The starting design is an 86-residue minibinder that rests its second and third helices against a bacterial phosphotyrosine protein phosphatase, on a surface made mostly of loops. All structures and effects described here come from a structural model, so they are plausible predictions that remain untested.

Target sequence: MFVCSHNRARSPTAAWVFAQLPDTETKSAGLSEYAVNRLTPELIAWAEVVFVMERAQKSKLIKLFGTMAAGKRIVVLGVRDEYECMDPGLISLLEAKSAPWRPPPRTA

Starting binder: SLEERLKREARREFDGVMREMRELGREMRAAGVDSGQLDRLYDYLQSEFEMAEREGKSAEFLRNLVRFAIEELEKQRRKFAEKLRQ

The predicted pose of the binder on its target:
């Protein structure tokens, strides 16, 4: 589950990038009431891992959703609000941040 | 019903936006401008709208996706126009 403020740039792009990983289903949402897809308790319950873009978003997530969010594995990706949706620089940044989640390469 | 009519309208509008995105992509390629971001937006939006329909999302949700698609198309048009000035 990928979360930013408005669900217009960072979280859609992150969900698209991480969906390239094997056996991985991704969704994206926003914390703002104006988000394209507003984060819900059902989405939090669905997620095994919740990724946020900035530390302030983690704090807001926990404040809004209480113990449901506090009990989830929440990872801060460290992606600033300076990109457009599917920006090639944002893609490259998120591909690098996805590396710990890739399966190890097969030995030849 | 009104809900079903609104969903059909949202689908028509979405299809129109997606046709415009494809046309813009052709224009970019003909001018030698990179269309990679536009192509990824197209793929993402197509997948999201189809999933929203399958999951029975409301007409309001579908209209939000259409508005988002229009905004992203307009951004790509402005970027293309700026590159042509260079």

On helix 2, the binder's Gln37, Arg40, Leu41 and Tyr44 gather around the target's Met86, with Arg40 and Tyr44 also reaching target Trp16. On helix 3, Phe61 meets target Asn37, while Phe68 lies against target Arg8 and Val36. Salt bridges join binder Glu71 to target Arg8 and binder Lys79 to target Glu84.

Each candidate makes one replacement in the parent, the best design so far, and is compared with it.

## Candidate 1: E72F

What happens when Glu72, on the binder's third helix, becomes phenylalanine?

Result: The replacement is predicted to be harmful. Glu72 only grazes target Cys85, and the candidate cannot be placed reliably on the target, so the contacts leave the loss unexplained.

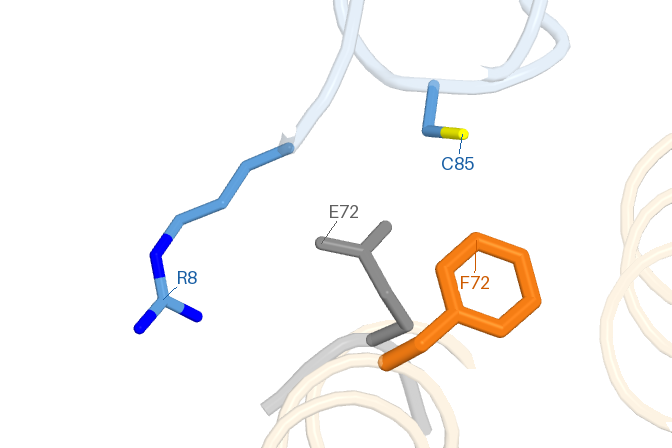
E72F near target Arg8 and Cys85, with the old side chain in gray, the new one in orange and target residues in blue. Each close-up shows one of several predicted models, with close polar atoms joined by dashes; only those that persist from model to model count as bonds in the text.

## Candidate 2: R40W

How does tryptophan fare in place of the binder's Arg40?

Result: This is a far poorer predicted binder. Arg40 lies against target Trp16, Met86 and Ile91 and hydrogen bonds to the Met86 backbone. With tryptophan, no dependable arrangement of the complex emerges. A rigid double ring probably cannot reproduce arginine's flexible stem and polar tip.

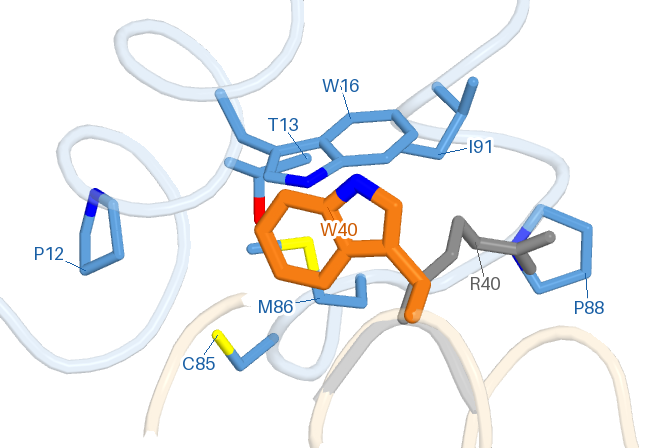
R40W overlaid on the parent's pose, with target Trp16, Met86 and Ile91.

## Candidate 3: F68Y

Does adding a hydroxyl to the binder's Phe68 make a difference?

Result: The change is predicted to be harmless but no real gain, so the parent stays. Tyrosine keeps the contacts with target Arg8 and Val36 and adds a hydrogen bond to the Arg8 backbone. That bond may only repay the cost of taking the hydroxyl out of water.

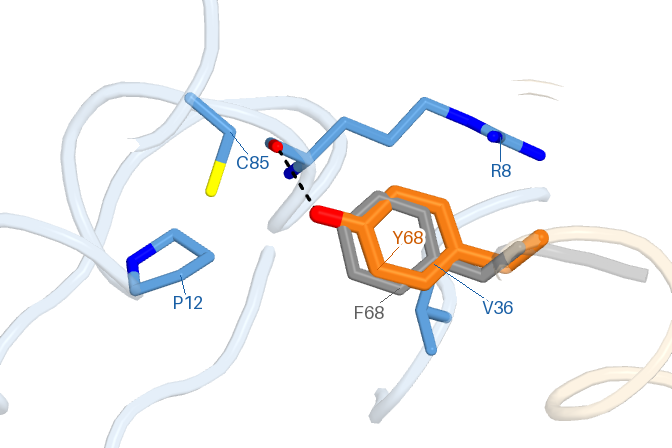
F68Y among target Arg8, Pro12, Val36 and Cys85.

## Candidate 4: M51R

What does arginine do in place of Met51 on binder helix 2?

Result: The modelled interface improves, and M51R is carried forward. Methionine has no lasting contact with the target, whereas arginine hydrogen bonds to the backbone of target Thr26 and lies along Lys27. These additions apparently outweigh having two positive charges close together.

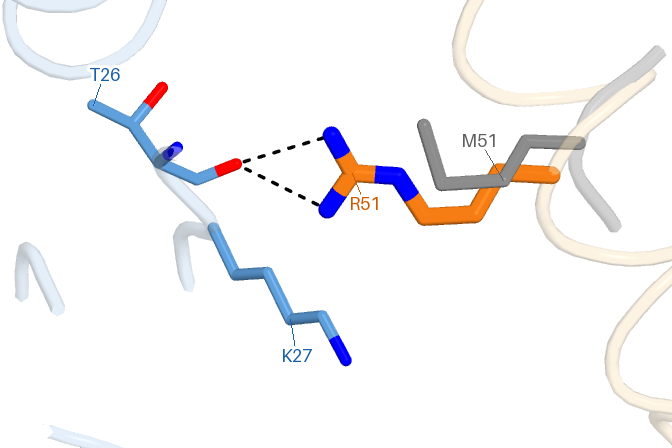
M51R beside target Thr26 and Lys27.

## Candidate 5: F68V

What if the binder's Phe68 becomes a small, branched valine?

Result: The modelled interface deteriorates sharply. Valine still touches target Arg8 but no longer reaches Val36. Binder Glu72 gains a salt bridge to Arg8, but the binder's positive Arg67 and Lys75 also end up near that arginine. On helix 2, Asp43 and Tyr44 lose the hydrogen bonds they make in the parent to target Trp16 and Ser28, respectively. Such scattered changes suggest that the ring helps seat both helices.

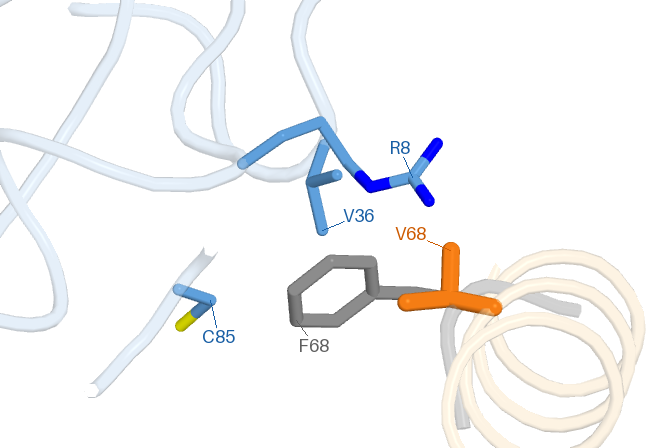
F68V with target Arg8, Val36 and Cys85.

## Candidate 6: F68W

And what if the same phenylalanine becomes a larger tryptophan?

Result: The candidate is a poorer predicted binder. Tryptophan keeps target Arg8 and Val36 and also reaches Pro12, while binder Gln37 picks up target Asp87. However, binder Asp43 loses its hydrogen bond to target Trp16. The extra bulk may nudge the binder out of position, despite the added contacts.

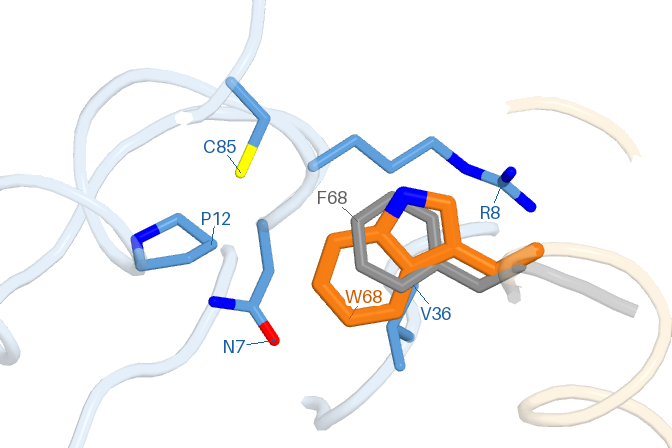
F68W among target Asn7, Arg8, Pro12, Val36 and Cys85.

## Candidate 7: R40F

How does a phenyl ring compare with arginine at binder position 40?

Result: It is predicted to be very harmful. The model finds no convincing placement for this candidate. Phenylalanine's side chain cannot make arginine's hydrogen bond to the target's Met86 backbone, and together with R40W this suggests that an aromatic surface is not enough here, even among hydrophobic neighbours.

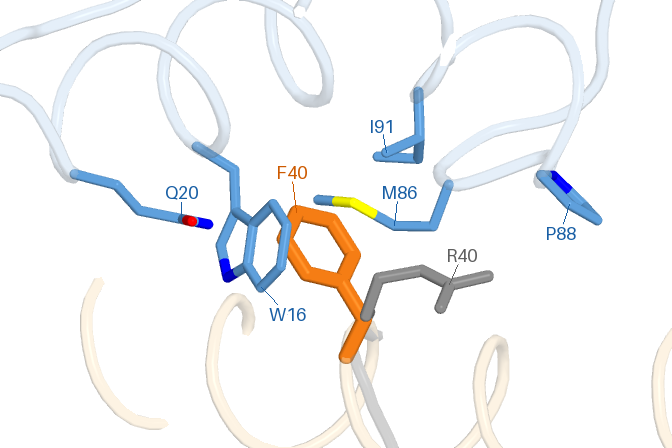
R40F overlaid on the parent's pose, with target Trp16, Met86, Pro88 and Ile91.

## Candidate 8: E55I

What follows when isoleucine replaces Glu55 on binder helix 2?

Result: A much poorer predicted binder emerges. In the parent, Glu55 forms a salt bridge with target Lys27, while isoleucine makes no consistent contact. The glutamate may also help offset the positive charge that binder Arg51 brings close to that lysine.

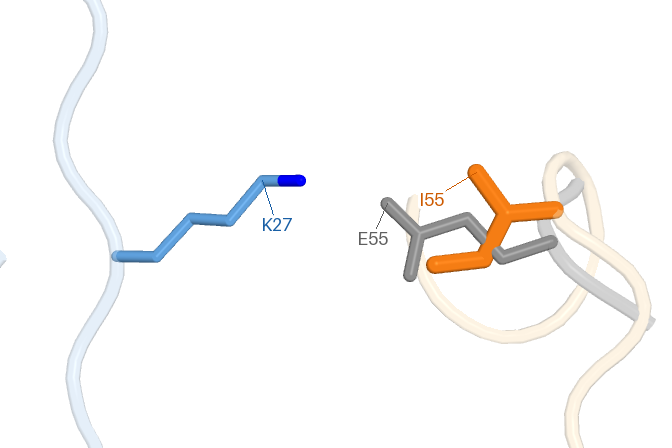
E55I opposite target Lys27.

## Candidate 9: L41S

Does serine suit the place held by the binder's Leu41?

Result: The modelled interface deteriorates greatly. Leucine nestles against target Cys85 and Met86, which the short, polar serine hardly reaches. New contacts from binder Gln37 to target Asp87 and binder Phe68 to target Pro12 do not compensate. The two sulfur-containing residues seem to need a sizeable nonpolar partner.

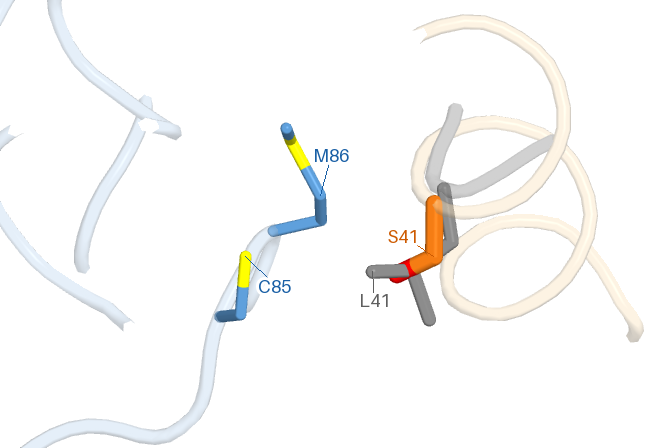
L41S next to target Cys85 and Met86.

## Candidate 10: R51Y

What is the effect of tyrosine in place of the binder's Arg51?

Result: The replacement is predicted to be strongly harmful. Tyrosine rests on target Lys27 and hydrogen bonds to it, but the bond to the Thr26 backbone is gone, as is binder Glu55's salt bridge with Lys27. Removing a like-charge pairing appears to be worth much less than those interactions.

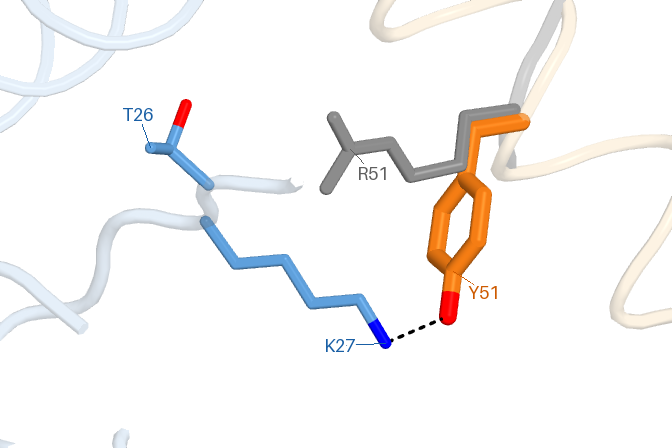
R51Y beside target Thr26 and Lys27.

## Candidate 11: Y44F

What happens when the binder's Tyr44 becomes phenylalanine?

Result: This candidate is a far poorer predicted binder. The ring still sits against target Pro12, Trp16 and Met86, but has no hydroxyl to bond with Ser28. Binder Arg40 and Asp43 also lose their hydrogen bonds to target Met86 and Trp16, and binder Arg51's charge is no longer close to target Lys27. The hydroxyl probably helps hold helix 2 in register.

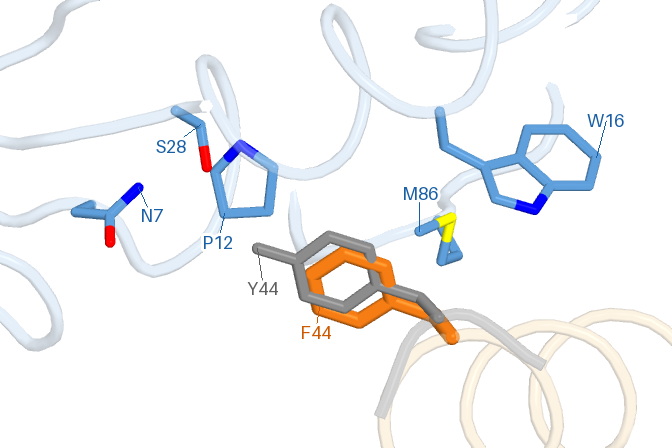
Y44F among target Pro12, Trp16, Ser28 and Met86.

## Candidate 12: Y44L

How does leucine fare at that same binder position?

Result: Leucine is predicted to be very harmful, and the candidate's position on the target is uncertain. It lacks both the hydroxyl that bonds to target Ser28 and the flat ring that meets Pro12, Trp16 and Met86. Hydrophobic character alone seems insufficient.

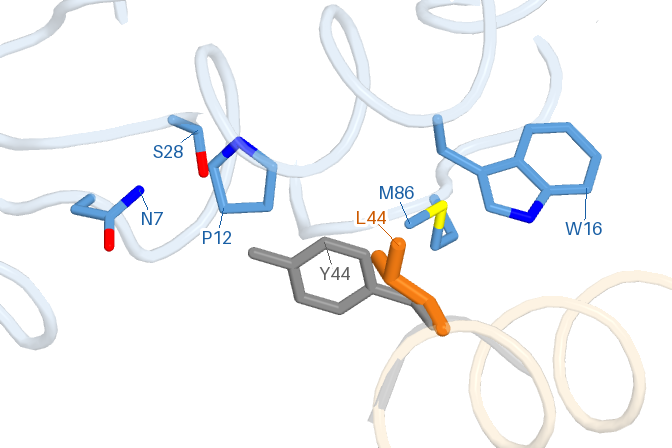
Y44L overlaid on the parent's pose, with target Pro12, Trp16, Ser28 and Met86.

## Candidate 13: E55L

What does leucine do in place of the binder's Glu55?

Result: The modelled interface deteriorates severely. The salt bridge to target Lys27 disappears, and leucine finds no stable partner. Since leucine suits helices better than isoleucine does, their shared outcome points to the missing charge more than to helix strain.

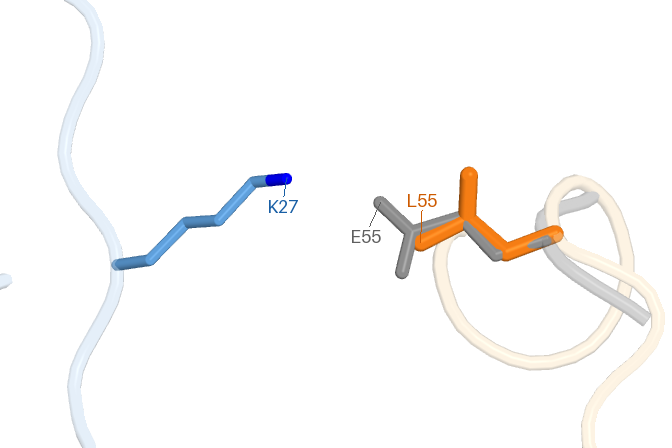
E55L opposite target Lys27.

## Candidate 14: Q37K

What if Gln37 on binder helix 2 becomes a positively charged lysine?

Result: The change is predicted to be harmful. Lysine keeps the contact with target Met86 and forms salt bridges with Glu84 and Asp87, but gives up glutamine's hydrogen bond to the Cys85 backbone. A backbone bond may locate this loop more precisely than charge pairs between flexible side chains.

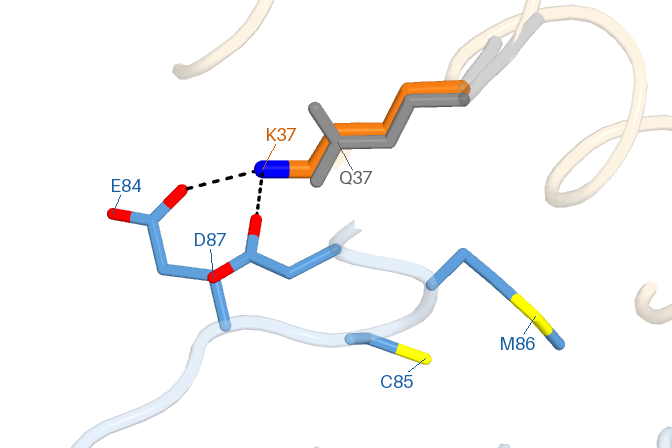
Q37K with target Glu84, Cys85, Met86 and Asp87.

## Candidate 15: F61L

How does leucine compare with Phe61 on binder helix 3?

Result: The candidate is a better predicted binder and becomes the parent, carrying both M51R and F61L. Leucine touches target Asn37 as phenylalanine does. Nearby, binder Asn64 now rests on target Val36 and hydrogen bonds to its backbone, although binder Glu55 comes near the like-charged target Glu25. The smaller side chain may let the helix settle closer to the loop.

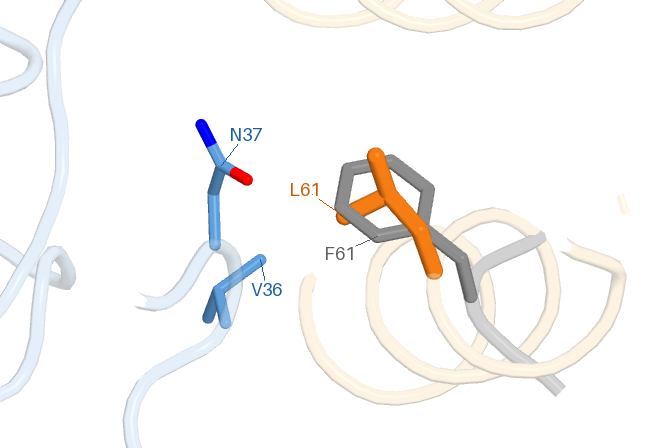
F61L beside target Val36 and Asn37.

## Candidate 16: E55G

What happens with glycine in place of the binder's Glu55?

Result: The modelled interface deteriorates. Glycine removes the like-charge pairing with target Glu25, but also the salt bridge to Lys27, and binder Arg51 stops resting on that lysine. Lost charge is again the likely cause. The drop is milder than with isoleucine or leucine, though the parent now differs.

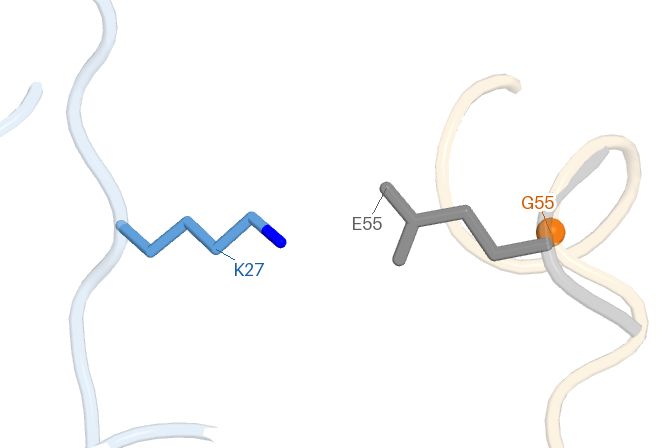
E55G opposite target Lys27.

## Candidate 17: D43E

Does lengthening the binder's Asp43 to glutamate matter?

Result: The replacement is predicted to be about neutral and is not kept. Aspartate hydrogen bonds to target Trp16, whereas glutamate only brushes it. That bond therefore seems to contribute little alone, and its loss in earlier candidates may be a symptom of wider shifts.

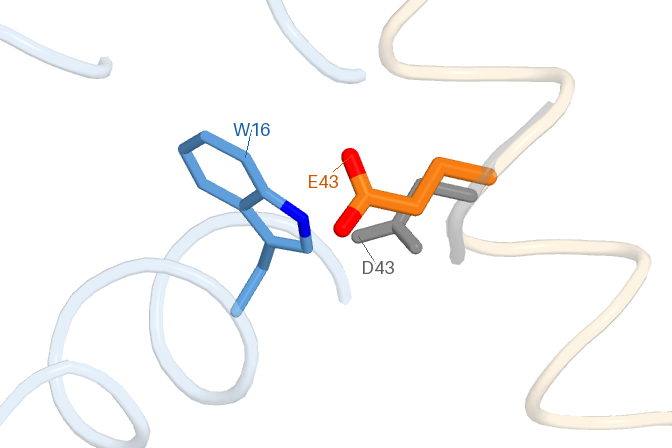
D43E next to target Trp16.

## The final design

The best design carries M51R and F61L. It is a far better predicted binder than the start, and its interface is modelled with confidence. In this complex, binder Arg51 also forms a salt bridge with target Glu25.

Final binder: SLEERLKREARREFDGVMREMRELGREMRAAGVDSGQLDRLYDYLQSEFERAEREGKSAELLRNLVRFAIEELEKQRRKFAEKLRQ

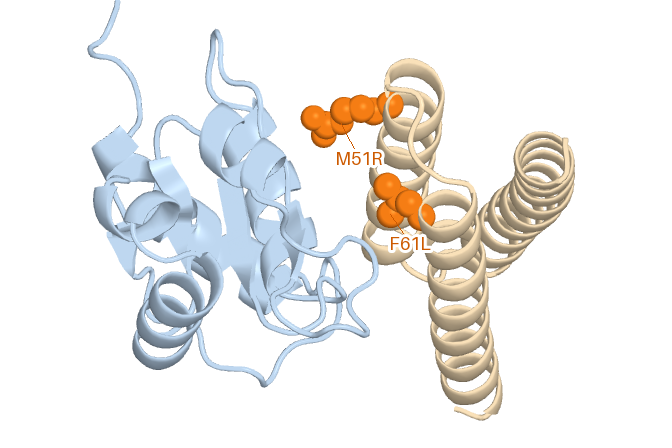
The whole final complex, with the target in pale blue, the binder in pale orange and side chains that differ from the start as orange spheres.

## What this target wants

The predictions favor a helix 2 that combines packing with well-placed hydrogen bonds around target Trp16 and Met86. That means arginine at binder position 40, a nonpolar leucine at 41 and tyrosine, hydroxyl included, at 44, supported by glutamine at 37. Further along, they favor the binder's oppositely charged Arg51 and Glu55 facing target Glu25 to Lys27. Binder position 43 accepts either acidic residue.

On helix 3, the model prefers leucine to phenylalanine at 61, and a single aromatic ring, phenylalanine or tyrosine, at 68. The salt bridges from binder Glu71 and Lys79 persist, though no candidate tests them.

The predictions argue against aromatics at binder positions 40 and 72, serine at 41, tyrosine at 51, uncharged residues at 55, and a much smaller or larger side chain at 68. They also warn against trading a hydrogen bond to the target's backbone for new side-chain contacts, an exchange that fares poorly at both 37 and 51.